# Designing a minibinder for a BMC domain-containing protein

The target is a BMC domain-containing protein from the FCB group.

Target sequence: MSMSDALGMLETVGLTGIVEGGDAMSKAARVELLGWDKGGAGLVTVFCRGDVAAVKSAVEVGAQAAAKVGEVQTVNVIARPHDELWAVLGLASSSEGGPAVRALGIVETRGATGAIEASDAMVKLADVEVVKVQEIGGGDISVLVTGDVGSVNAAVGSGAEAAERVGELVSRHVIARPSEAAVSRFCR

Starting binder: SFFENISREEFVRIVREFIKEGRLEEAIELYKEYRKNNPDDESPEGLITKLVYAFDERKKKNQ

Backbone model:
Amino acid sequence: MSMSDALGMLETVGLTGIVEGGDAMSKAARVELLGWDKGGAGLVTVFCRGDVAAVKSAVEVGAQAAAKVGEVQTVNVIARPHDELWAVLGLASSSEGGPAVRALGIVETRGATGAIEASDAMVKLADVEVVKVQEIGGGDISVLVTGDVGSVNAAVGSGAEAAERVGELVSRHVIARPSEAAVSRFCR
Amino acid sequence: SFFENISREEFVRIVREFIKEGRLEEAIELYKEYRKNNPDDESPEGLITKLVYAFDERKKKNQ
Repeated sequence: MSMSDALGMLETVGLTGIVEGGDAMSKAARVELLGWDKGGAGLVTVFCRGDVAAVKSAVEVGAQAAAKVGEVQTVNVIARPHDELWAVLGLASSSEGGPAVRALGIVETRGATGAIEASDAMVKLADVEVVKVQEIGGGDISVLVTGDVGSVNAAVGSGAEAAERVGELVSRHVIARPSEAAVSRFCR
Repeated sequence: SFFENISREEFVRIVREFIKEGRLEEAIELYKEYRKNNPDDESPEGLITKLVYAFDERKKKNQ
């Protein structure tokens, strides 16, 4: 007889942190990566589910990964969350992935002008596709691109430079081999 | 229905009021209905996180 699942939570400033942290969580332990939530002012939270030991391990590893690319605000584990929450947390067990994602690049800016310029620069420089433009509050915007790792590395470099020329670059990051779970939750 | 005509800002305000009043199941039902009618609004204003903590606090109080 299995125990009821625990809920893991990793909150960062900026989307880059939970994308990296969420990817690390899904790779580090036998957990199901759930959706994510934005709290305004650039705060974002990613959720995972599994037995309590797996969830504790996942959020610890995820927080360590996220801290390398952004600011970790909160790490939490709720051992037995109320059953009504699972429907809201987006726990459809089918995590049917979208198209195969080889590498994932992230450029995060303060202000729409920087995000537009970064997006334009990235797709003009390299064979990459913008898969998401995500507002997270406080004027912060994250642009996510996919392509082969060489193209994504080049694009993110060019996008970051373009963003800095016209505004404020918050972060940049590349995940060479993102998990299917992370792609499914962040790149829809 | 009521949910089909509600703005995002009004939806968020009403859910927050339900949470503040402890009407958590009503908040969940409104959230579900809003998302059914607004599938592209994937993460409105931290309401999932607020619900998580609101339910956890209620559980602790009832123990």

All structures here are computed, so every binding effect is a prediction, not a measurement.

## Around target D37 and K38

Problem: Is R23K/I28L/I48P/T49V a favourable change to the starting binder, our initial reference?

Solution: No, it is predicted to be unfavourable. Binder I48 and T49 hydrogen-bond to target D37, and both replacements lose that bonding: proline has no backbone NH, and valine no hydroxyl. P48 also gives up packing on target F47 and L89, although V49 reaches F47. L28 keeps the same partners and K23 has none, so the weakened hold on D37 is a plausible cause.

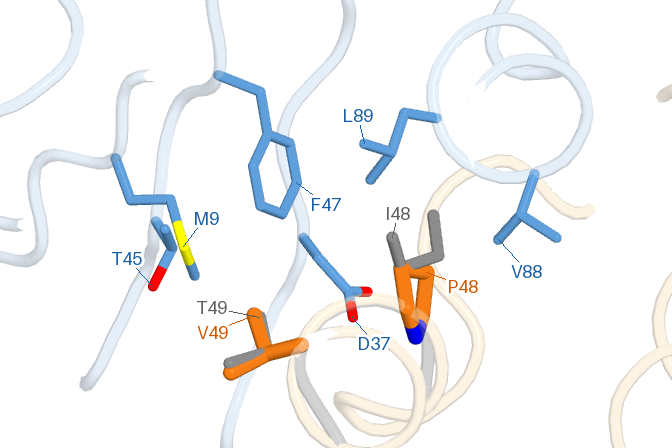
I48P/T49V near target D37, F47 and L89, with old side chains gray, new ones orange and target residues blue. Each close-up shows one of several predicted models, with close polar atoms joined by dashes; the description keeps to bonds found in a majority of the models.

Problem: Predict the consequence of S43E/L47I/Y53M for target engagement.

Solution: Probably weaker engagement. Binder S43 hydrogen-bonds to the backbone of target W36 and K38, whereas glutamate only rests against that strand, bringing negative charge near target D37. M53 still covers target M9 but lacks the tyrosine hydroxyl that bonds to target N76. Either loss could matter; position 47 merely grazes the target throughout.

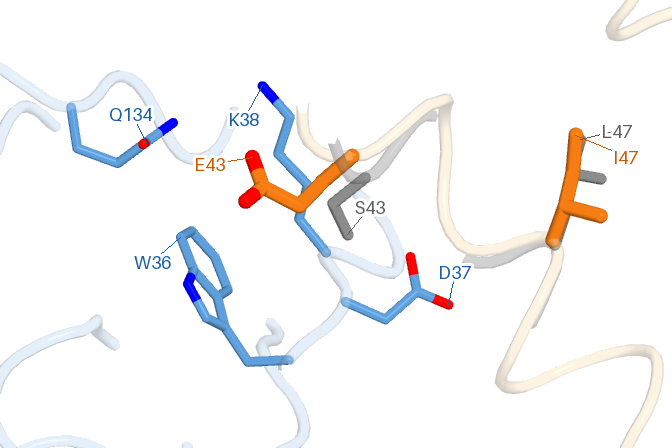
S43E/L47I beside target W36, D37 and K38.

Problem: Classify the effect of E25Y/K32P/T49W/L51I on affinity: enhancing, neutral or detrimental?

Solution: Strongly detrimental in the prediction, with no reliable bound arrangement. Tryptophan replaces the small T49 that bonds to target D37, and proline at 32 may disrupt the binder's second helix. Binder E25 and L51 have only light contacts to lose. Individual blame remains uncertain.

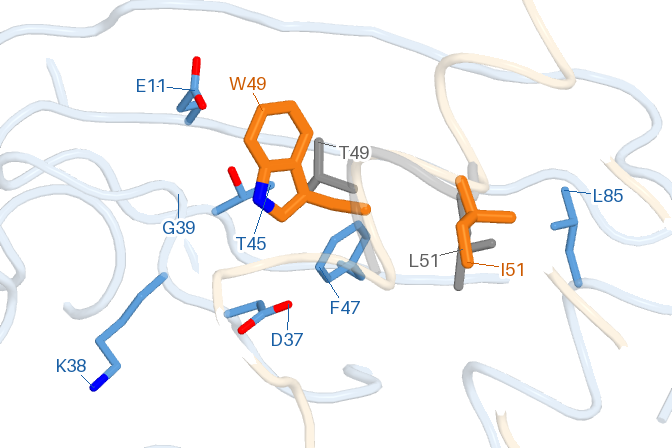
T49W/L51I near target D37, F47 and L85.

Problem: Would I28Y/S43D/E45D/K59E tighten or loosen the grip on the target?

Solution: It is expected to loosen it greatly, and the candidate finds no convincing placement. Tyrosine adds bulk where binder I28 meets target E84 and V88. D43 puts an acid near target D37, while E59 cannot donate the side-chain hydrogen bond that lysine offers the backbone of target R80. Any of these could contribute.

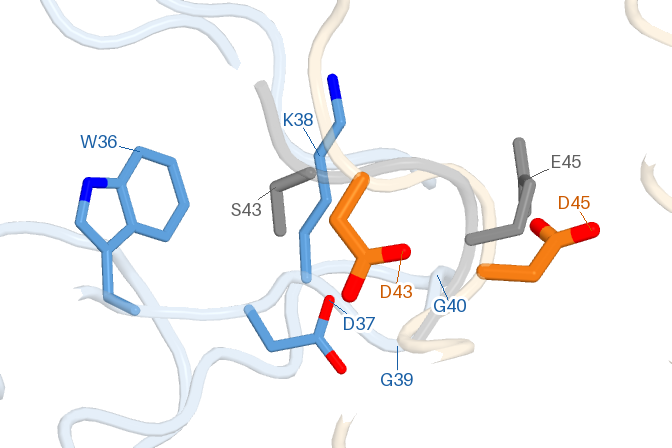
S43D/E45D near target W36, D37 and K38, with the candidate overlaid on the reference's pose.

## The target helix and the binder loop

Problem: Characterise the effect of F3Y/I28A/K50E on binding.

Solution: Favourable: predicted binding improves, and this candidate becomes the reference. Alanine only brushes target E84 and V88, where isoleucine packed. Meanwhile binder K32 gains a salt bridge to E84 and packs against target L91. A smaller residue at 28 may let the helices settle together, although Y3 and E50, which lack steady target contacts, could help indirectly.

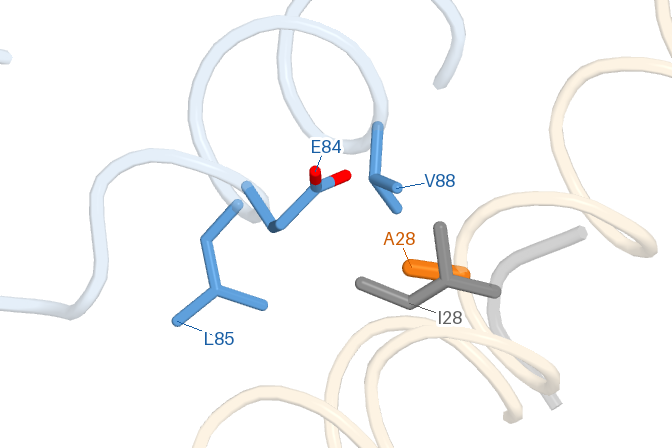
I28A facing target E84, L85 and V88.

Problem: Could you say whether E29A/E42D/L51A/F55V is a favourable change?

Solution: No, it is predicted to be very unfavourable, leaving no dependable complex. Binder F55 covers target H82, E84 and L85, and shrinking it alongside L51 removes considerable hydrophobic surface. The shorter D42 may also strain a salt bridge to target K132. Removing binder E29 should ease repulsion from target E84, but any benefit is hidden.

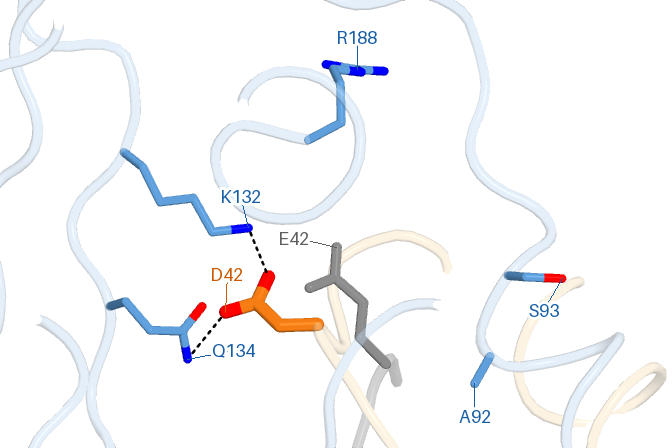
E42D near target K132, Q134 and R188.

Problem: What does K36L/S43Q/E45P do to target engagement?

Solution: Probably little, so the reference stays. Binder Q43 keeps serine's hydrogen bond to the backbone of target W36 and adds another to that of target A92. P45 packs on target K38, which gains a salt bridge with binder E42, and L36 grazes target L91. The contacts do not explain why these additions bring no predicted gain.

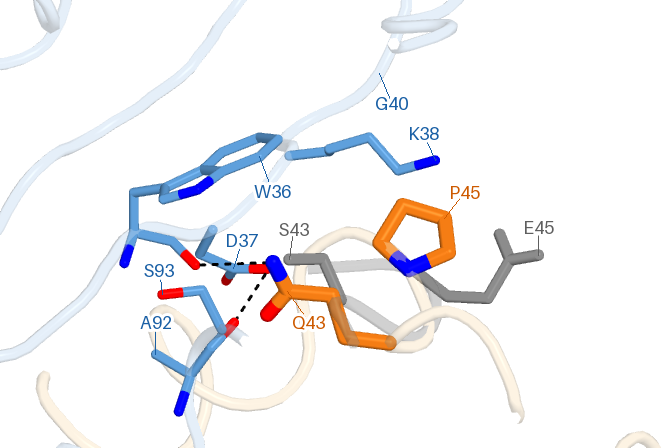
S43Q/E45P near target W36, K38 and A92.

Problem: Is E29Y/K32Y/T49H/L51W enhancing, neutral or detrimental for affinity?

Solution: Severely detrimental, as computed, with no trustworthy docking. Y32 removes the positive charge paired with target E84, and H49 replaces the hydroxyl bonded to target D37. Every substitution introduces a ring, including tryptophan beside target L85 and V88, so crowding is a reasonable suspicion.

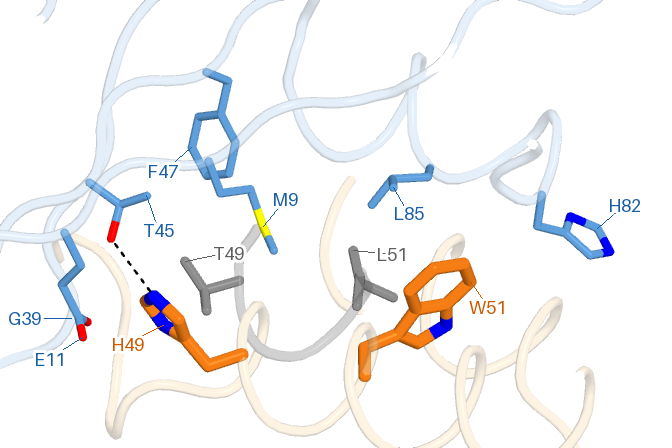
T49H/L51W near target F47, H82 and L85.

Problem: Does R35Q/D56A/R58M tighten the grip or loosen it?

Solution: The prediction is a much looser grip, without a well-defined binding position. Binder R35 lies against target L91 and hydrogen-bonds to its backbone, which the shorter glutamine may not reach. Alanine trims the side chain resting on target I78, while R58 has only a glancing contact with target H82 to lose. The effects cannot be separated.

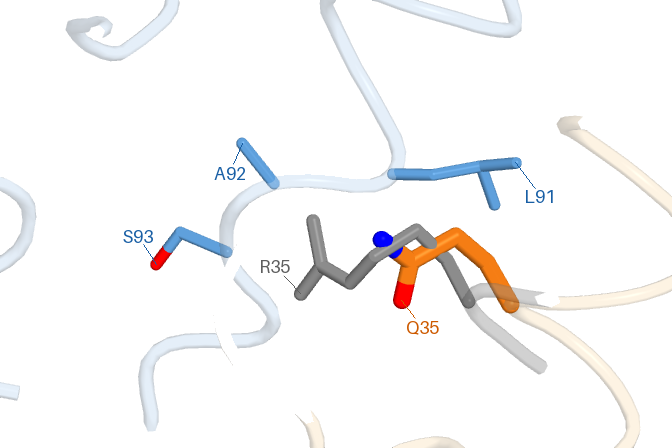
R35Q beside target L91, A92 and S93.

Problem: How would you characterise the effect of K32V/D40E/E45P on binding?

Solution: Favourable: modelled binding improves, and all three substitutions enter the reference. V32 surrenders the salt bridge to target E84 but packs on target A87, V88 and L91, a nonpolar patch suited to valine. P45 again meets target K38, binder E42 pairs with K38, and binder L51 settles onto V88. E40 has no steady contact.

The gain comes despite lost hydrogen bonds from binder S43 to target W36 and binder I48 to target D37. Since E45P also appeared in a neutral candidate, V32 is an attractive explanation, though it is not tested alone.

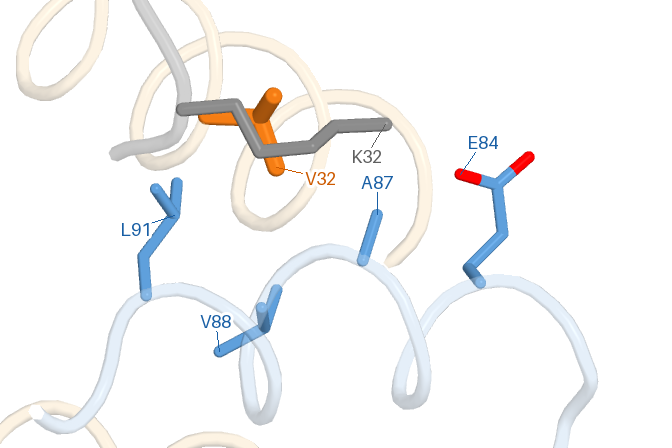
K32V against target E84, A87, V88 and L91.

Problem: Is F2P/R8Y/S43Q/K59R favourable for binding the target?

Solution: Yes, it is predicted to be favourable, and it becomes the reference. Q43 restores the hydrogen bond to the backbone of target W36, while binder G46 and T49 gain bonds to target D37. This anchoring may outweigh the lost bonds from binder 59 to target R80 and binder R35 to target L91, and the lost salt bridge to target K38. P2 and Y8 make no lasting target contact. Glutamine's earlier neutral showing suggests that context matters.

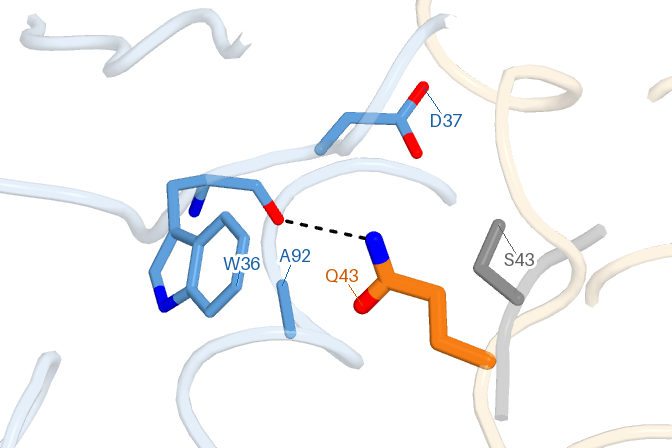
S43Q near target W36, D37 and A92.

## Around target H82, V88 and L91

Problem: Predict how R35W/K36R/F55W changes target engagement.

Solution: Probably much weaker engagement. W35 still packs on target L91, and W55 on target H82 and L85, so the larger rings find no new partners. R36 loses lysine's contact with L91, and binder Q43 loses its bond to target W36. The added bulk may shift the binder enough to disturb its loop.

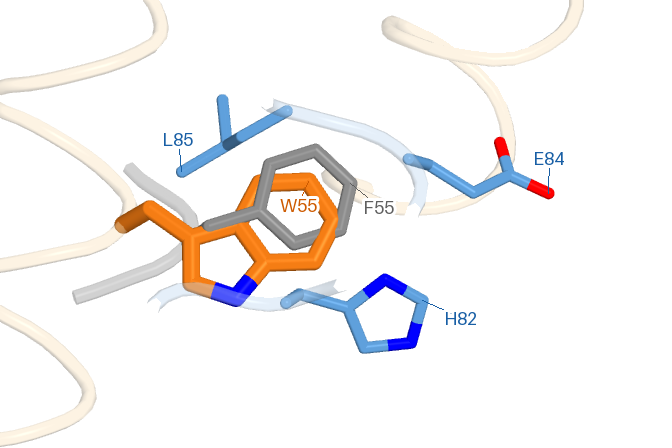
F55W beside target H82, E84 and L85.

Problem: Classify E25T/Y31V/Q43W as enhancing, neutral or detrimental for affinity.

Solution: Markedly detrimental, by prediction. T25 loses glutamate's hydrogen bond to target H82, and V31 reaches target V88 but no longer L91. W43 packs on L91 instead of bonding to target W36, and binder G46 loses its bond to target D37. A regained salt bridge between binder E42 and target K38 apparently cannot compensate.

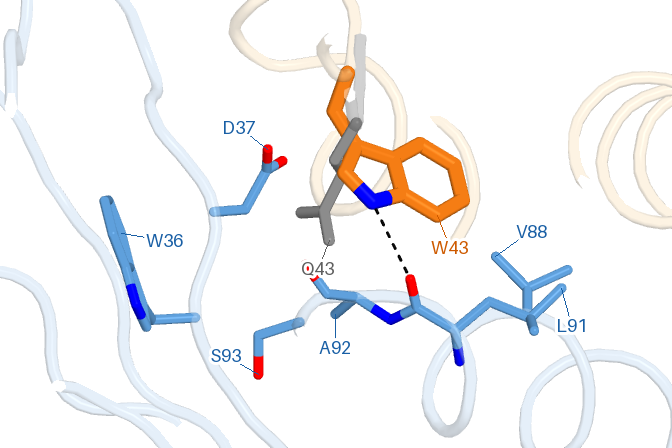
Q43W near target W36, D37 and L91.

Problem: Would E25D/V32M/F55Y make the grip tighter or looser?

Solution: Looser, according to the prediction. M32 keeps valine's partners, target A87, V88 and L91, and Y55 keeps phenylalanine's, target H82 and L85. The clearest change is that D25, one carbon shorter than glutamate, no longer bonds to H82. Reach may matter more than charge here, though the other substitutions could also fit less well.

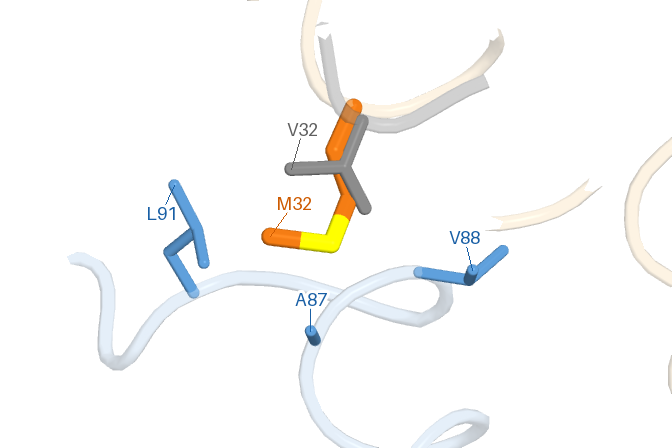
V32M against target A87, V88 and L91.

Problem: Characterise what E25N/A28H/V32Q/I48Y does to binding.

Solution: Very unfavourable: predicted binding suffers, and no credible complex emerges. Tyrosine must fit where binder I48 nestles among target F47, V88 and L89. Histidine enlarges position 28, glutamine puts a polar group on the nonpolar patch under V32, and asparagine may fall short of target H82. Each is a plausible liability.

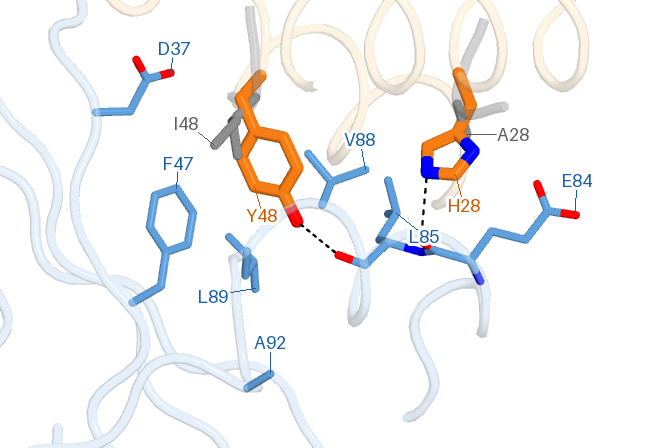
I48Y/A28H near target F47, E84, V88 and L89.

## Across the hydrophobic face and its rim

Problem: Would you call P44S/I48Y/D56A a favourable change?

Solution: No, it is computed to be highly unfavourable, with the binder's placement unresolved. I48Y and D56A each recur from different, similarly poor candidates, which casts suspicion on both crowding near target F47 and lost packing on target I78. Replacing binder P44, which skims target D37, may also make the loop floppier.

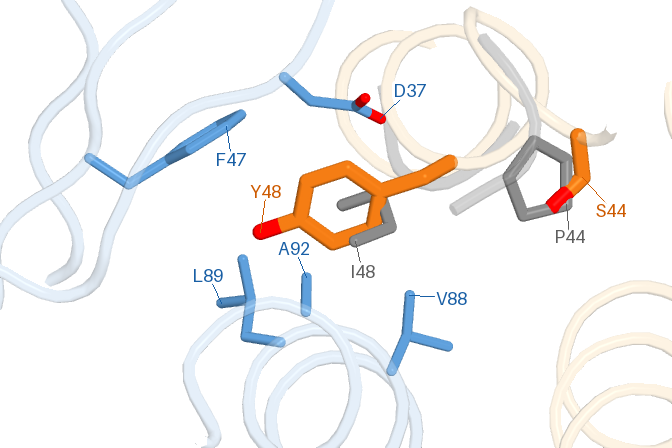
I48Y/P44S near target D37, F47 and L89.

Problem: What consequence do you predict for engagement from A28I/R35K/P45E?

Solution: Probably far weaker engagement. Restored I28 packs on target E84, L85 and V88, but binder E25 loses target H82 and binder V32 loses V88. K35 and E45 keep their predecessors' partners, target L91 and K38. Isoleucine may prop the helices apart, consistent with the earlier gain alongside I28A, although P45E also undoes part of an improvement.

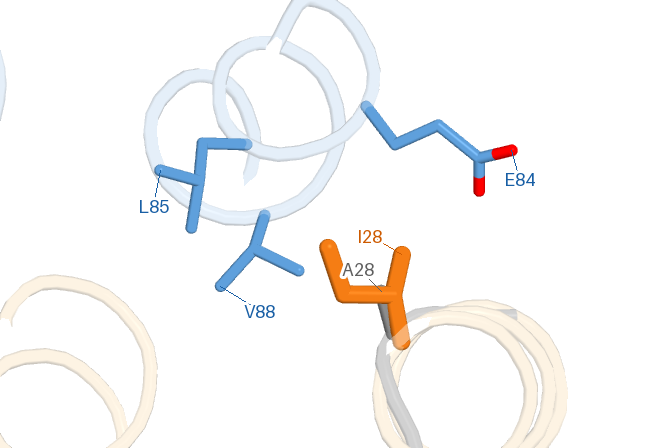
A28I facing target E84, L85 and V88.

Problem: Is the effect of E17Q/Q43K/D56Y on affinity enhancing, neutral or detrimental?

Solution: The predicted effect is strongly detrimental. Yet K43 still bonds to the backbone of target W36, Y56 still packs on target I78, and binder R59 gains bonds to the backbone of target A79 and R80. Position 17 stays clear of the target. The contacts do not account for this decline.

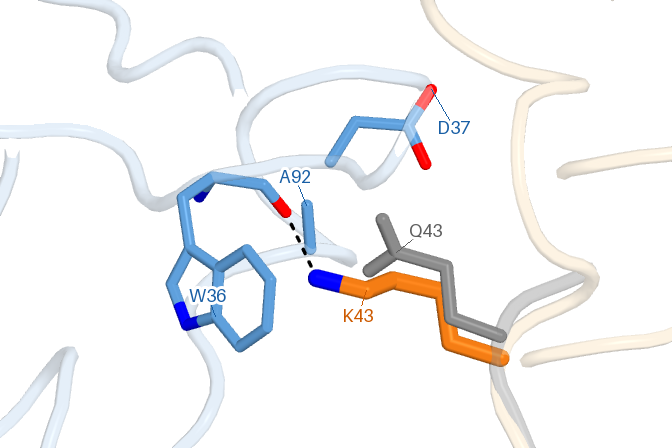
Q43K near target W36, D37 and A92.

## What the target wants

The best design carries F2P/F3Y/R8Y/I28A/K32V/D40E/S43Q/E45P/K50E/K59R. It is predicted to bind far better than the start, with a confidently modelled interface.

Final binder: SPYENISYEEFVRIVREFIKEGRLEEAAELYVEYRKNNPEDEQPPGLITELVYAFDERRKKNQ

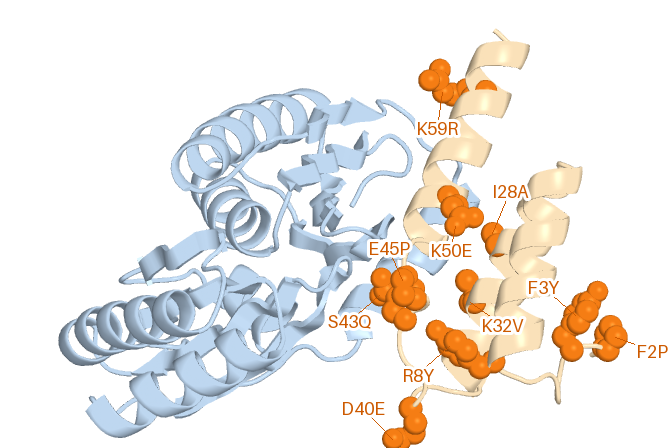
The final complex, with the target pale blue, the binder pale orange and side chains that differ from the start shown as orange spheres.

Because substitutions come in groups, the preferences at single positions are inferences. The predictions favour a hydrophobic centre with moderately sized side chains: binder I48 against target F47, V88 and L89, L51 on V88, V52 on L7, M9 and L85, Y53 on M9, and F55 on H82 and L85. Along the target helix, they favour a small residue at binder 28, valine at 32 and tyrosine at 31, with the long side chains of R35 and K36 lying against target L91.

Around that centre, they favour well-placed hydrogen bonds: binder Q43 to the backbone of target W36, G46 to D37 and K38, T49 to D37, and a full-length glutamate at 25 to H82. Binder P45 rests on target K38, and aspartate at binder 56, beside target I78, appears worth keeping.

The predictions argue against enlarging binder 28, placing aromatic rings at 48 or 49, putting acids at 43, resizing F55 or inserting proline into the contacting helices. Extra contacts alone do not ensure better predicted binding, especially when they come at the expense of neighbouring hydrogen bonds.